Mutational analysis of a minibinder designed against NapD

The target was the periplasmic nitrate reductase component NapD, from a hydrothermal vent metagenome.

Target sequence: MSKAKNSIDICGILVQVSEKQAQQVEGKLNAIAGVEVHGLSEDLRLVVTIEQGSQGAIVETIDGINVMSGVVSTALVYQHSESC

Starting binder sequence: SEIKEKLKSKVSNLKRKAKRIQESGEESEEAFQELQKELEEAYKLLQELLKEQGKDDESMQLFLEFVKELIKAFKKNPNTDTLMKIIKPFEAAL

Here is the predicted structure of the unmutated complex.
């Protein structure tokens, strides 16, 4: 976890995945620091939150997810910058 | 608007209750069931708010799907970490 008490950036994304690779993608995402998968929708979208110390870090994380095998697309749902 | 003010009140109350549970460590099934009911009511207000603002495009449907799925995750495994993650998108919408 970053230094959340001073400053954190938070975003939510939906990650469209292929049916065959959904569990593999979920496992890979949960291994990334600050990334958590909360479920898989009936439309094969992983529900993902990202909490990291900067917007730049979040952008890099999303870029990495976009190129993952089994990831069809990503959609940014919301983002928020929180300071302490 | 009246819908927005109702939602702000519900979100503020949810945040306060979640914080109290985290600080006290008192986790009861009744407390989480009440929070679940309040989240579902807040979700309905969020839908009404977005409709009032004329927002019914695909991006708002994905936003609502995201929040709905987080609420489902909370129902399945109630905990304050998930609850706080649900509160964030509500705050972002306000």
């Amino acid at each position: 976890m970053s230094k959340a008490k001073n400053s954190i950036d938070i975003c939510g994304i939906l990650v469209q995945v292929s049916e065959k690779q959904a569990q593999q993608v979920e496992g890979k995402l949960n291994a990334i620091a600050g990334v958590e998968v909360h479920g898989l929708s009936e439309d094969l979208r992983l529900v993902v939150t990202i909490e990291q110390g900067s917007q730049g870090a979040i952008v890099e994380t999303i870029d990495g997810i976009n190129v993952m095998s089994g990831v069809v697309s990503t959609a940014l749902v919301y983002q928020h910058s929180e300071s302490c | 608007s009246e819908i927005k003010e109702k939602l702000k009140s519900k979100v503020s109350n949810l945040k306060r209750k979640a914080k109290r549970i985290q600080e006290s460590g008192e986790e009861s099934e009744e407390a989480f069931q009440e929070l679940q009911k309040e989240l579902e009511e807040a979700y309905k207000l969020l839908q009404e708010l977005l409709k009032e603002q004329g927002k019914d495009d695909e991006s708002m449907q994905l936003f609502l799907e995201f929040v709905k799925e987080l609420i489902k995750a909370f129902k399945k495994n109630p905990n304050t970490d998930t609850l706080m993650k649900i509160i964030k998108p509500f705050e972002a919408a306000l």

All structures and outcomes described here were computed, and none was measured in an experiment.

The binder mutant D81K/K85Y/K88W was predicted to boost binding and became the working design. On helix 4, D81 had made no steady contact, whereas K81 took over the salt bridge to target E36 from K85. Y85 retained contact with target H38, added I10 and T49, and formed a hydrogen bond to E51 and a backbone hydrogen bond with Y78. W88 gave up the lysine's salt bridge to target E82, but lay against I10, Y78, H80 and E82 and hydrogen-bonded to H80. Aromatic rings may have covered this partly apolar surface better than lysines, although no mutation was tested alone.

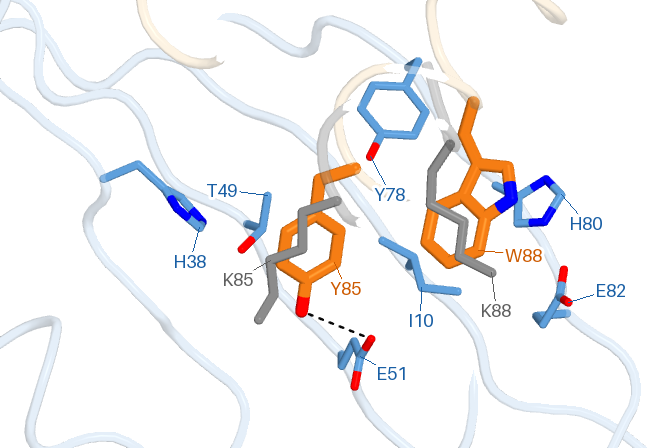
Binder mutations K85Y/K88W, with old side chains in gray, new ones in orange, and target residues including I10, H38, E51, Y78 and H80 in blue. In every panel, a dashed line is a polar contact in that particular model; the text goes by what most predictions agree on, which may be fewer bonds.

E69W/L70H, on helix 3, ranked lower than the working design. W69 traded the glutamate's contact with target S41 for H38 and G39 while keeping V47. H70 only grazed target H38 and V47, against which the leucine had rested. New salt bridges from binder K15 and K19 to target E82 apparently did not offset the looser packing.

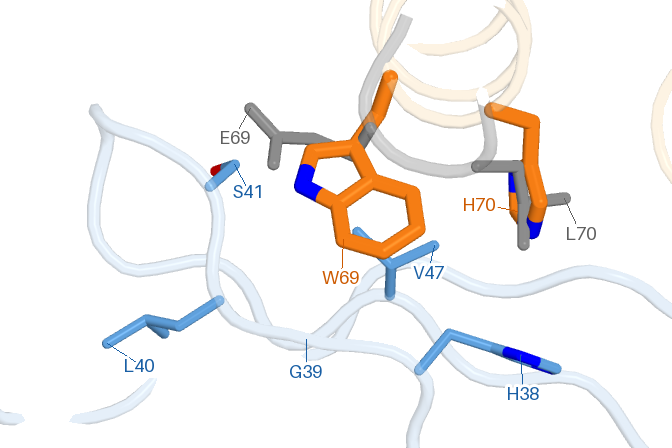
E69W/L70H beside target H38, G39, S41 and V47.

E65G/F66R/E69D was predicted to be severely damaging. The model could not place this mutant reliably, so its contacts were unknown. The mutations removed the E65 salt bridge to target R45, shortened residue 69, and put a charge where F66 had occupied an apolar patch around target L14, V47 and V77. Burying arginine is generally costly, and glycine may also have weakened helix 3.

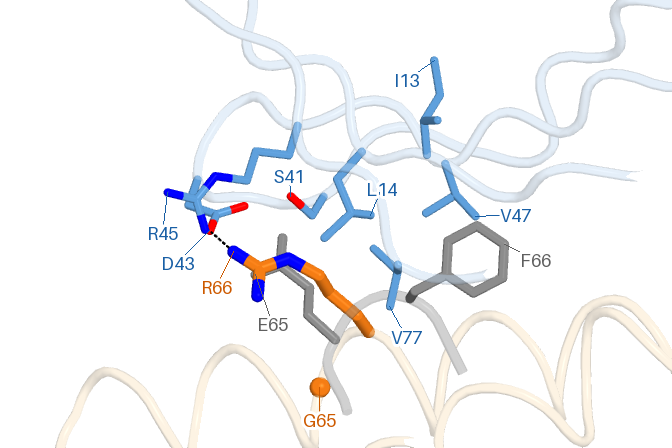
E65G/F66R with target L14, S41, R45, V47 and V77.

F66W/L70V was expected to hurt binding. W66 stayed in the phenylalanine's site, reached target T49 and hydrogen-bonded to the backbone of I13 and V48. The shorter V70 lost target H38 and scarcely reached V47. That loss may have outweighed the new bonds, or the larger ring may itself have fitted less well.

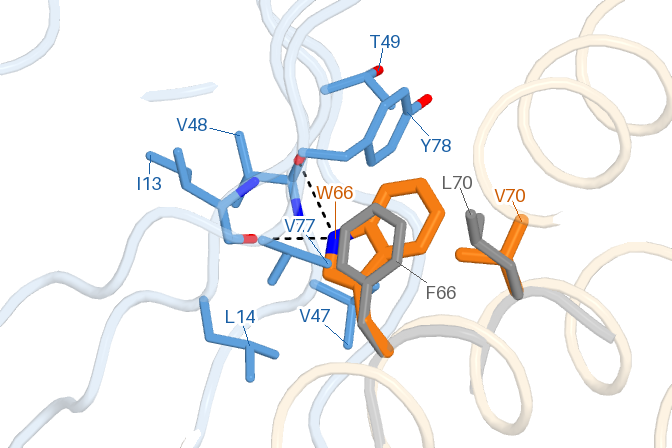
F66W/L70V near target I13, L14, V47, V48 and T49.

By the model, K81R/Y85W was less likely to bind. R81 formed salt bridges with both target E36 and E51, but W85 kept only I10 and T49, losing H38 and the tyrosine's hydrogen bonds. Binder W88 also parted from target H80. An aromatic ring alone therefore seemed insufficient at position 85.

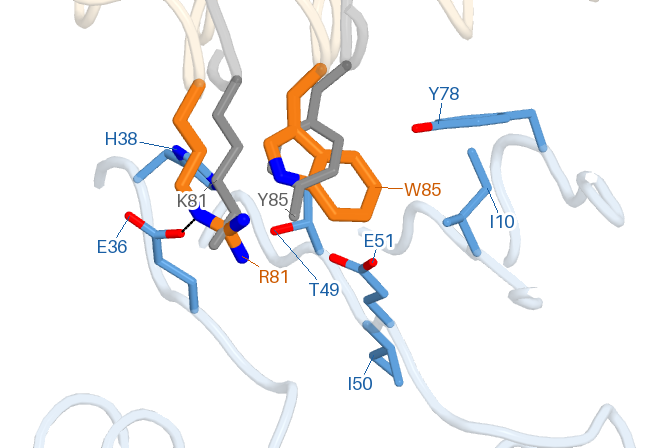
K81R/Y85W with target I10, E36, H38, T49 and E51.

Y85L/W88M/P89F was predicted to diminish binding. L85 touched only target T49 and M88 only I10, while F89 met Y78 just as the proline had. The aliphatic side chains probably lacked the breadth and hydrogen bonding of the rings they replaced on helix 4.

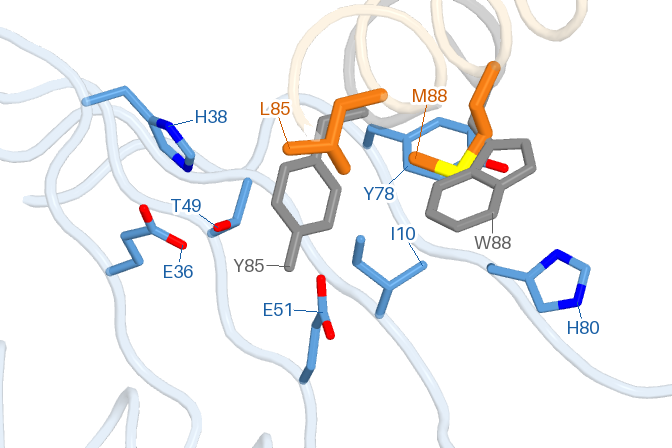
Y85L/W88M facing target I10, T49, E51, Y78 and H80.

F63K/E69V was predicted to be advantageous and was carried into the working design. On helix 3, K63 preserved the phenylalanine's contact with target V77 and added a hydrogen bond to its backbone. V69 sat against target S41 and V47, as the glutamate had, and also reached G39. Nearby, binder K68 gained a salt bridge to target E42, and binder L62 shifted from target R45 to A75. A small apolar residue plausibly suited the surface at V47, and a lysine the available backbone at V77, but their contributions were not separated.

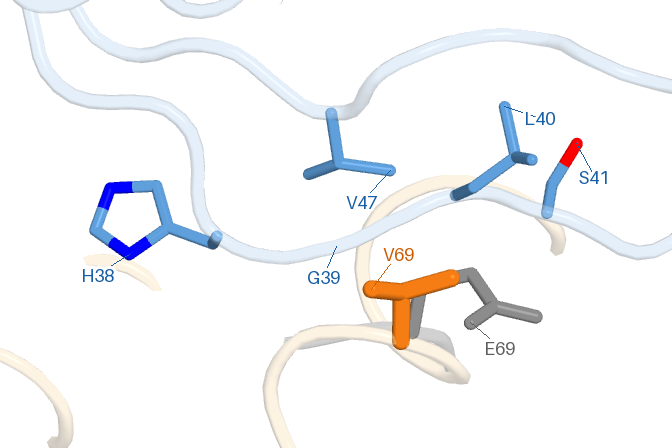
E69V beside target G39, S41 and V47.

E65D/L70S/W88Q ranked far lower than the updated working design. The shorter D65 kept the salt bridge to target R45 but lost L14 and S41. S70 left target H38 and only brushed V47, and Q88 lost H80 while gaining a hydrogen bond to Y78. Thinning the packing on both interface helices at once may explain the size of the drop.

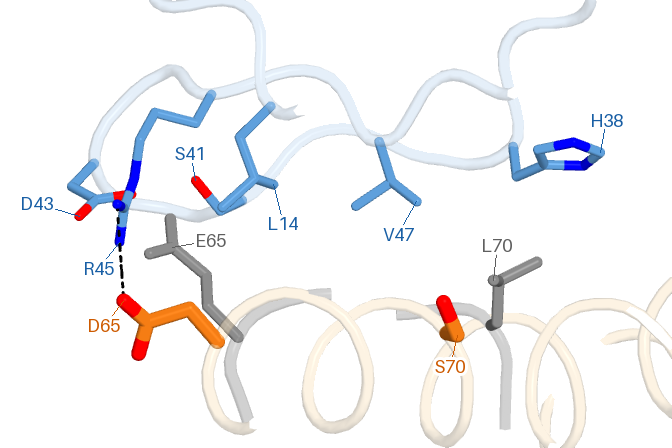
E65D/L70S with target L14, H38, S41, R45 and V47.

L62N/N79S was predicted to be tolerated, ranking about level, and was not adopted. N62, on helix 3, stayed against target L14 and exchanged the leucine's A75 contact for a hydrogen bond to R45, apparently an even trade. Binder loop position 79 had no lasting target contact in either form.

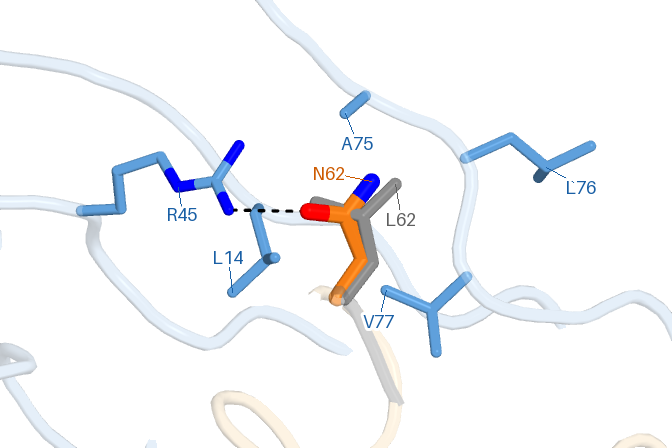
L62N near target L14, R45 and A75.

E65K/F66W/A92Y was expected to hurt binding greatly. K65 paired with target D43 but abandoned L14, S41 and R45. W66 gained target V48 and T49 at the expense of L14, and binder K63 lost its hold on target V77. On helix 4, Y92 engaged target Y78 and H80, where the alanine had hardly reached Y78. Disruption along helix 3 seemed to outweigh these gains.

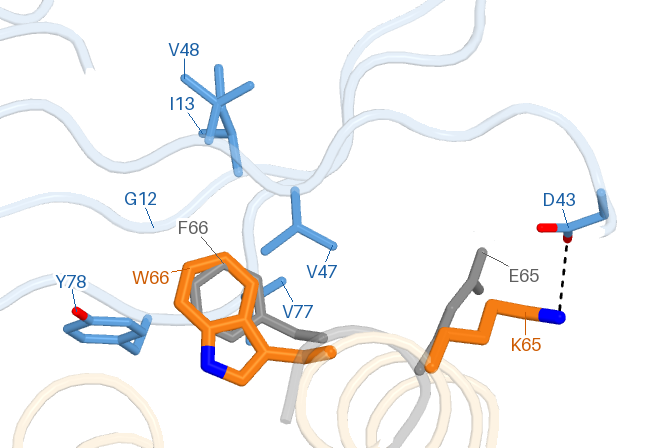
E65K/F66W with target D43, V47, V48, V77 and Y78.

K72H/Y85Q/W88V was less likely to bind, according to the model. Q85 retained only target T49, losing the hydrogen bond to E51, and V88 lost I10 and the hydrogen bond to H80. K72 had been only marginally in contact with target E42 and H72 made no steady contact, so removing the rings was the likelier cause.

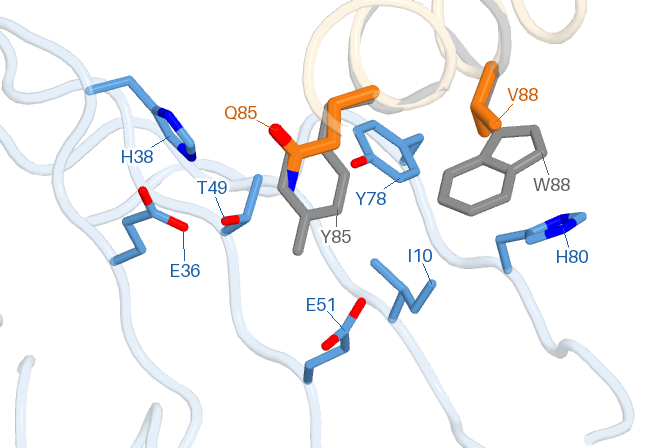
Y85Q/W88V facing target I10, T49, E51, Y78 and H80.

F66P/K81R/Y85L was predicted to diminish binding sharply. P66 kept only target L14 and V77 from the phenylalanine's broad site, and binder K63 disengaged from V77. L85 merely skimmed the surface that the tyrosine had covered, although R81 formed salt bridges to target E36 and E51. Proline lacks a backbone amide hydrogen and may also have distorted helix 3.

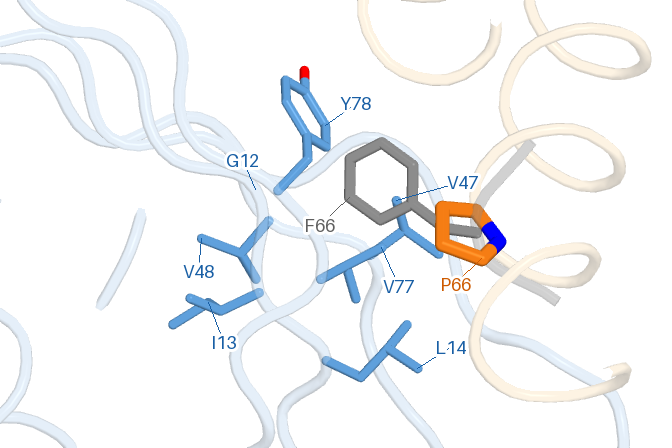
F66P over target G12, I13, L14, V47, V77 and Y78.

D57E/W88R ranked lower. Binder loop residue 57 made no steady target contact before or after, which pointed to position 88. R88 stayed beside target Y78 and H80 and formed a salt bridge with E82, but lost I10 and the H80 hydrogen bond. Charge pairing appeared to be a poor substitute for the indole ring.

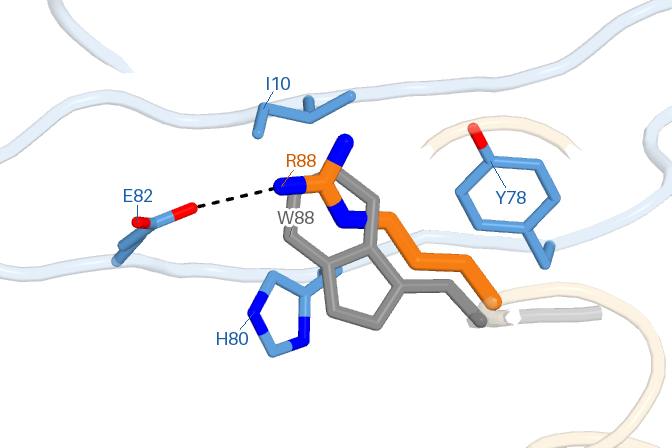
W88R with target I10, Y78, H80 and E82.

S12A/K55L was predicted to be neutral and was not retained. Neither position, in helix 1 and a loop respectively, engaged the target with either side chain.

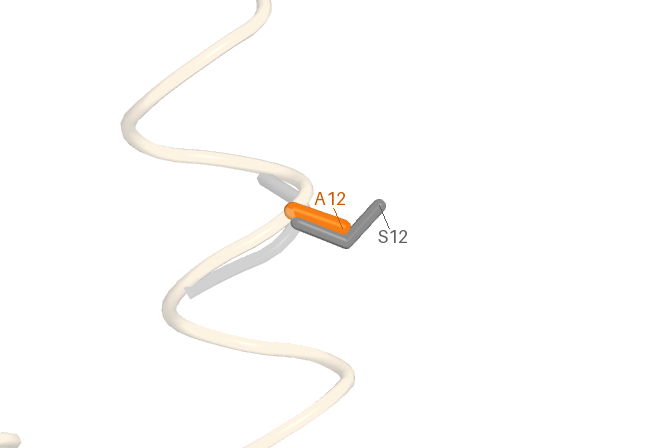
S12A, with no target residue close enough to be drawn.

D56N/P89A ranked about the same, leaving the working design unchanged. A89, on helix 4, rested on target Y78 as the proline had, and binder loop residue 56 remained outside the interface. The proline ring thus seemed dispensable for this contact.

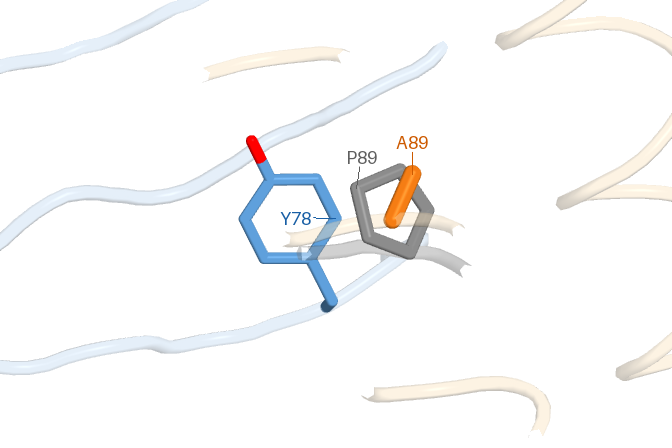
P89A beside target Y78.

F66Y/L70P was predicted to be highly damaging. Y66 preserved the phenylalanine's contacts and added a hydrogen bond to target Y78, whereas P70 lost H38 and nearly lost V47. Proline within helix 3 was the more plausible cause, though a cost from the tyrosine could not be excluded.

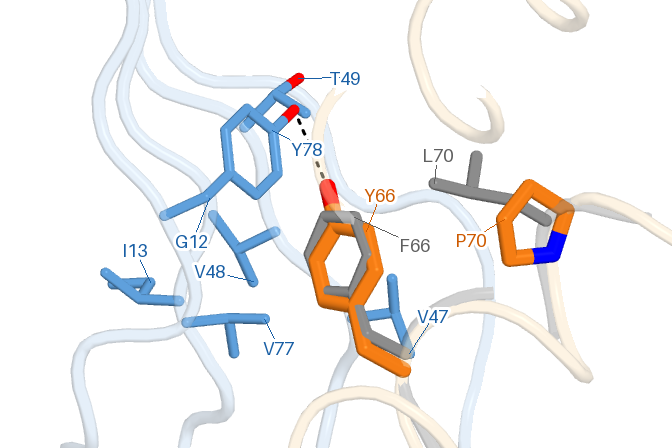
F66Y/L70P near target G12, I13, V47, V77 and Y78.

E65W/F66Y was expected to hurt binding. W65 lay against target L14 and R45 without the glutamate's salt bridge or its hydrogen bond to S41. Y66 again hydrogen-bonded to target Y78 but lost I13. The bulk at position 65, or a hydroxyl in the largely apolar site of residue 66, may have been responsible.

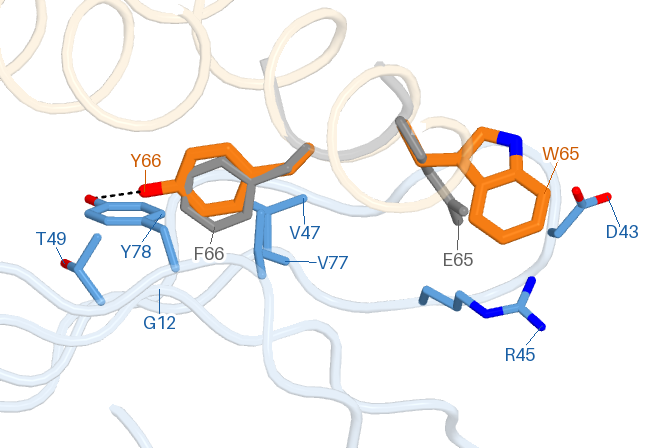
E65W/F66Y with target G12, R45, V47, V77 and Y78.

E5N/A31E/L62N left predicted binding essentially unchanged and was not kept. N62 once more held target L14 and replaced the A75 contact with a hydrogen bond to R45. Binder positions 5 and 31, on helices 1 and 2, had no persistent target contacts.

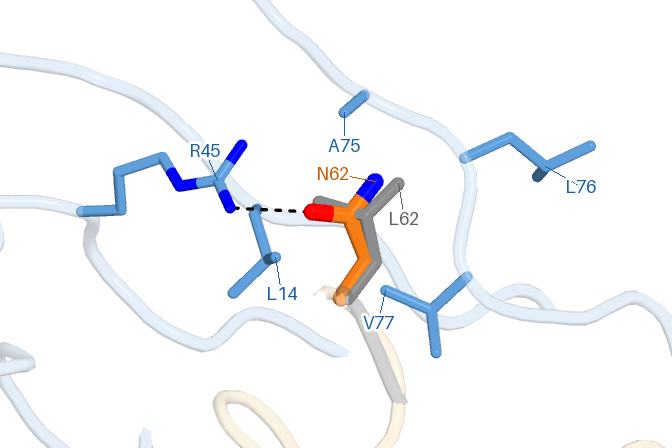
L62N alongside target L14, R45 and A75.

E65I/K68E was predicted to be tolerated, with no clear gain, and was not adopted. I65 kept only target L14, losing the bonds to S41 and R45, and E68 lost the lysine's salt bridge to E42. Relief of the repulsion between binder E65 and target D43 may have compensated, or these polar contacts may have contributed little.

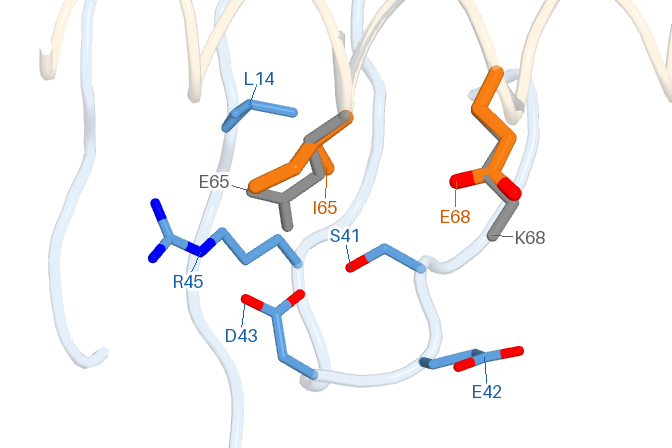
E65I/K68E with target L14, S41, E42, D43 and R45.

The best design overall was F63K/E69V/D81K/K85Y/K88W. It ranked far higher than the starting binder, and its interface was modelled with confidence.

Final binder sequence: SEIKEKLKSKVSNLKRKAKRIQESGEESEEAFQELQKELEEAYKLLQELLKEQGKDDESMQLKLEFVKVLIKAFKKNPNTKTLMYIIWPFEAAL

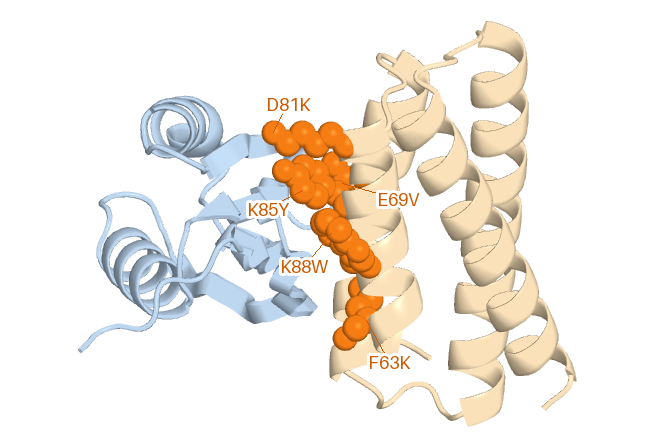
The final complex, with the target in pale blue, the binder in pale orange and side chains that differ from the start as orange spheres.

Taken together, the predictions favored a binder that covered the strands of NapD with apolar and aromatic side chains from helices 3 and 4. On helix 3, they favored phenylalanine at 66, over target G12, I13, L14, V47, V77 and Y78, and leucine at 70, against target H38 and V47. On helix 4, they favored rings able to hydrogen-bond: tyrosine at 85, reaching target E51, and tryptophan at 88, reaching target H80, both in contact with I10. Every mutant that replaced one of these residues ranked lower, although each carried more than one mutation. Lysine at 63 and valine at 69 were favored as a pair, while K81 had only marginal contacts in the final model.

The predictions were more permissive at binder positions 62 and 89 and at the sites tested outside the interface. Position 65 accepted glutamate or, alongside K68E, isoleucine, both touching target L14. The changes to avoid, by the model, were proline at 66 or 70, a charge or a larger ring at 66, smaller or polar residues at 70, and extra salt bridges obtained at the cost of aromatic packing.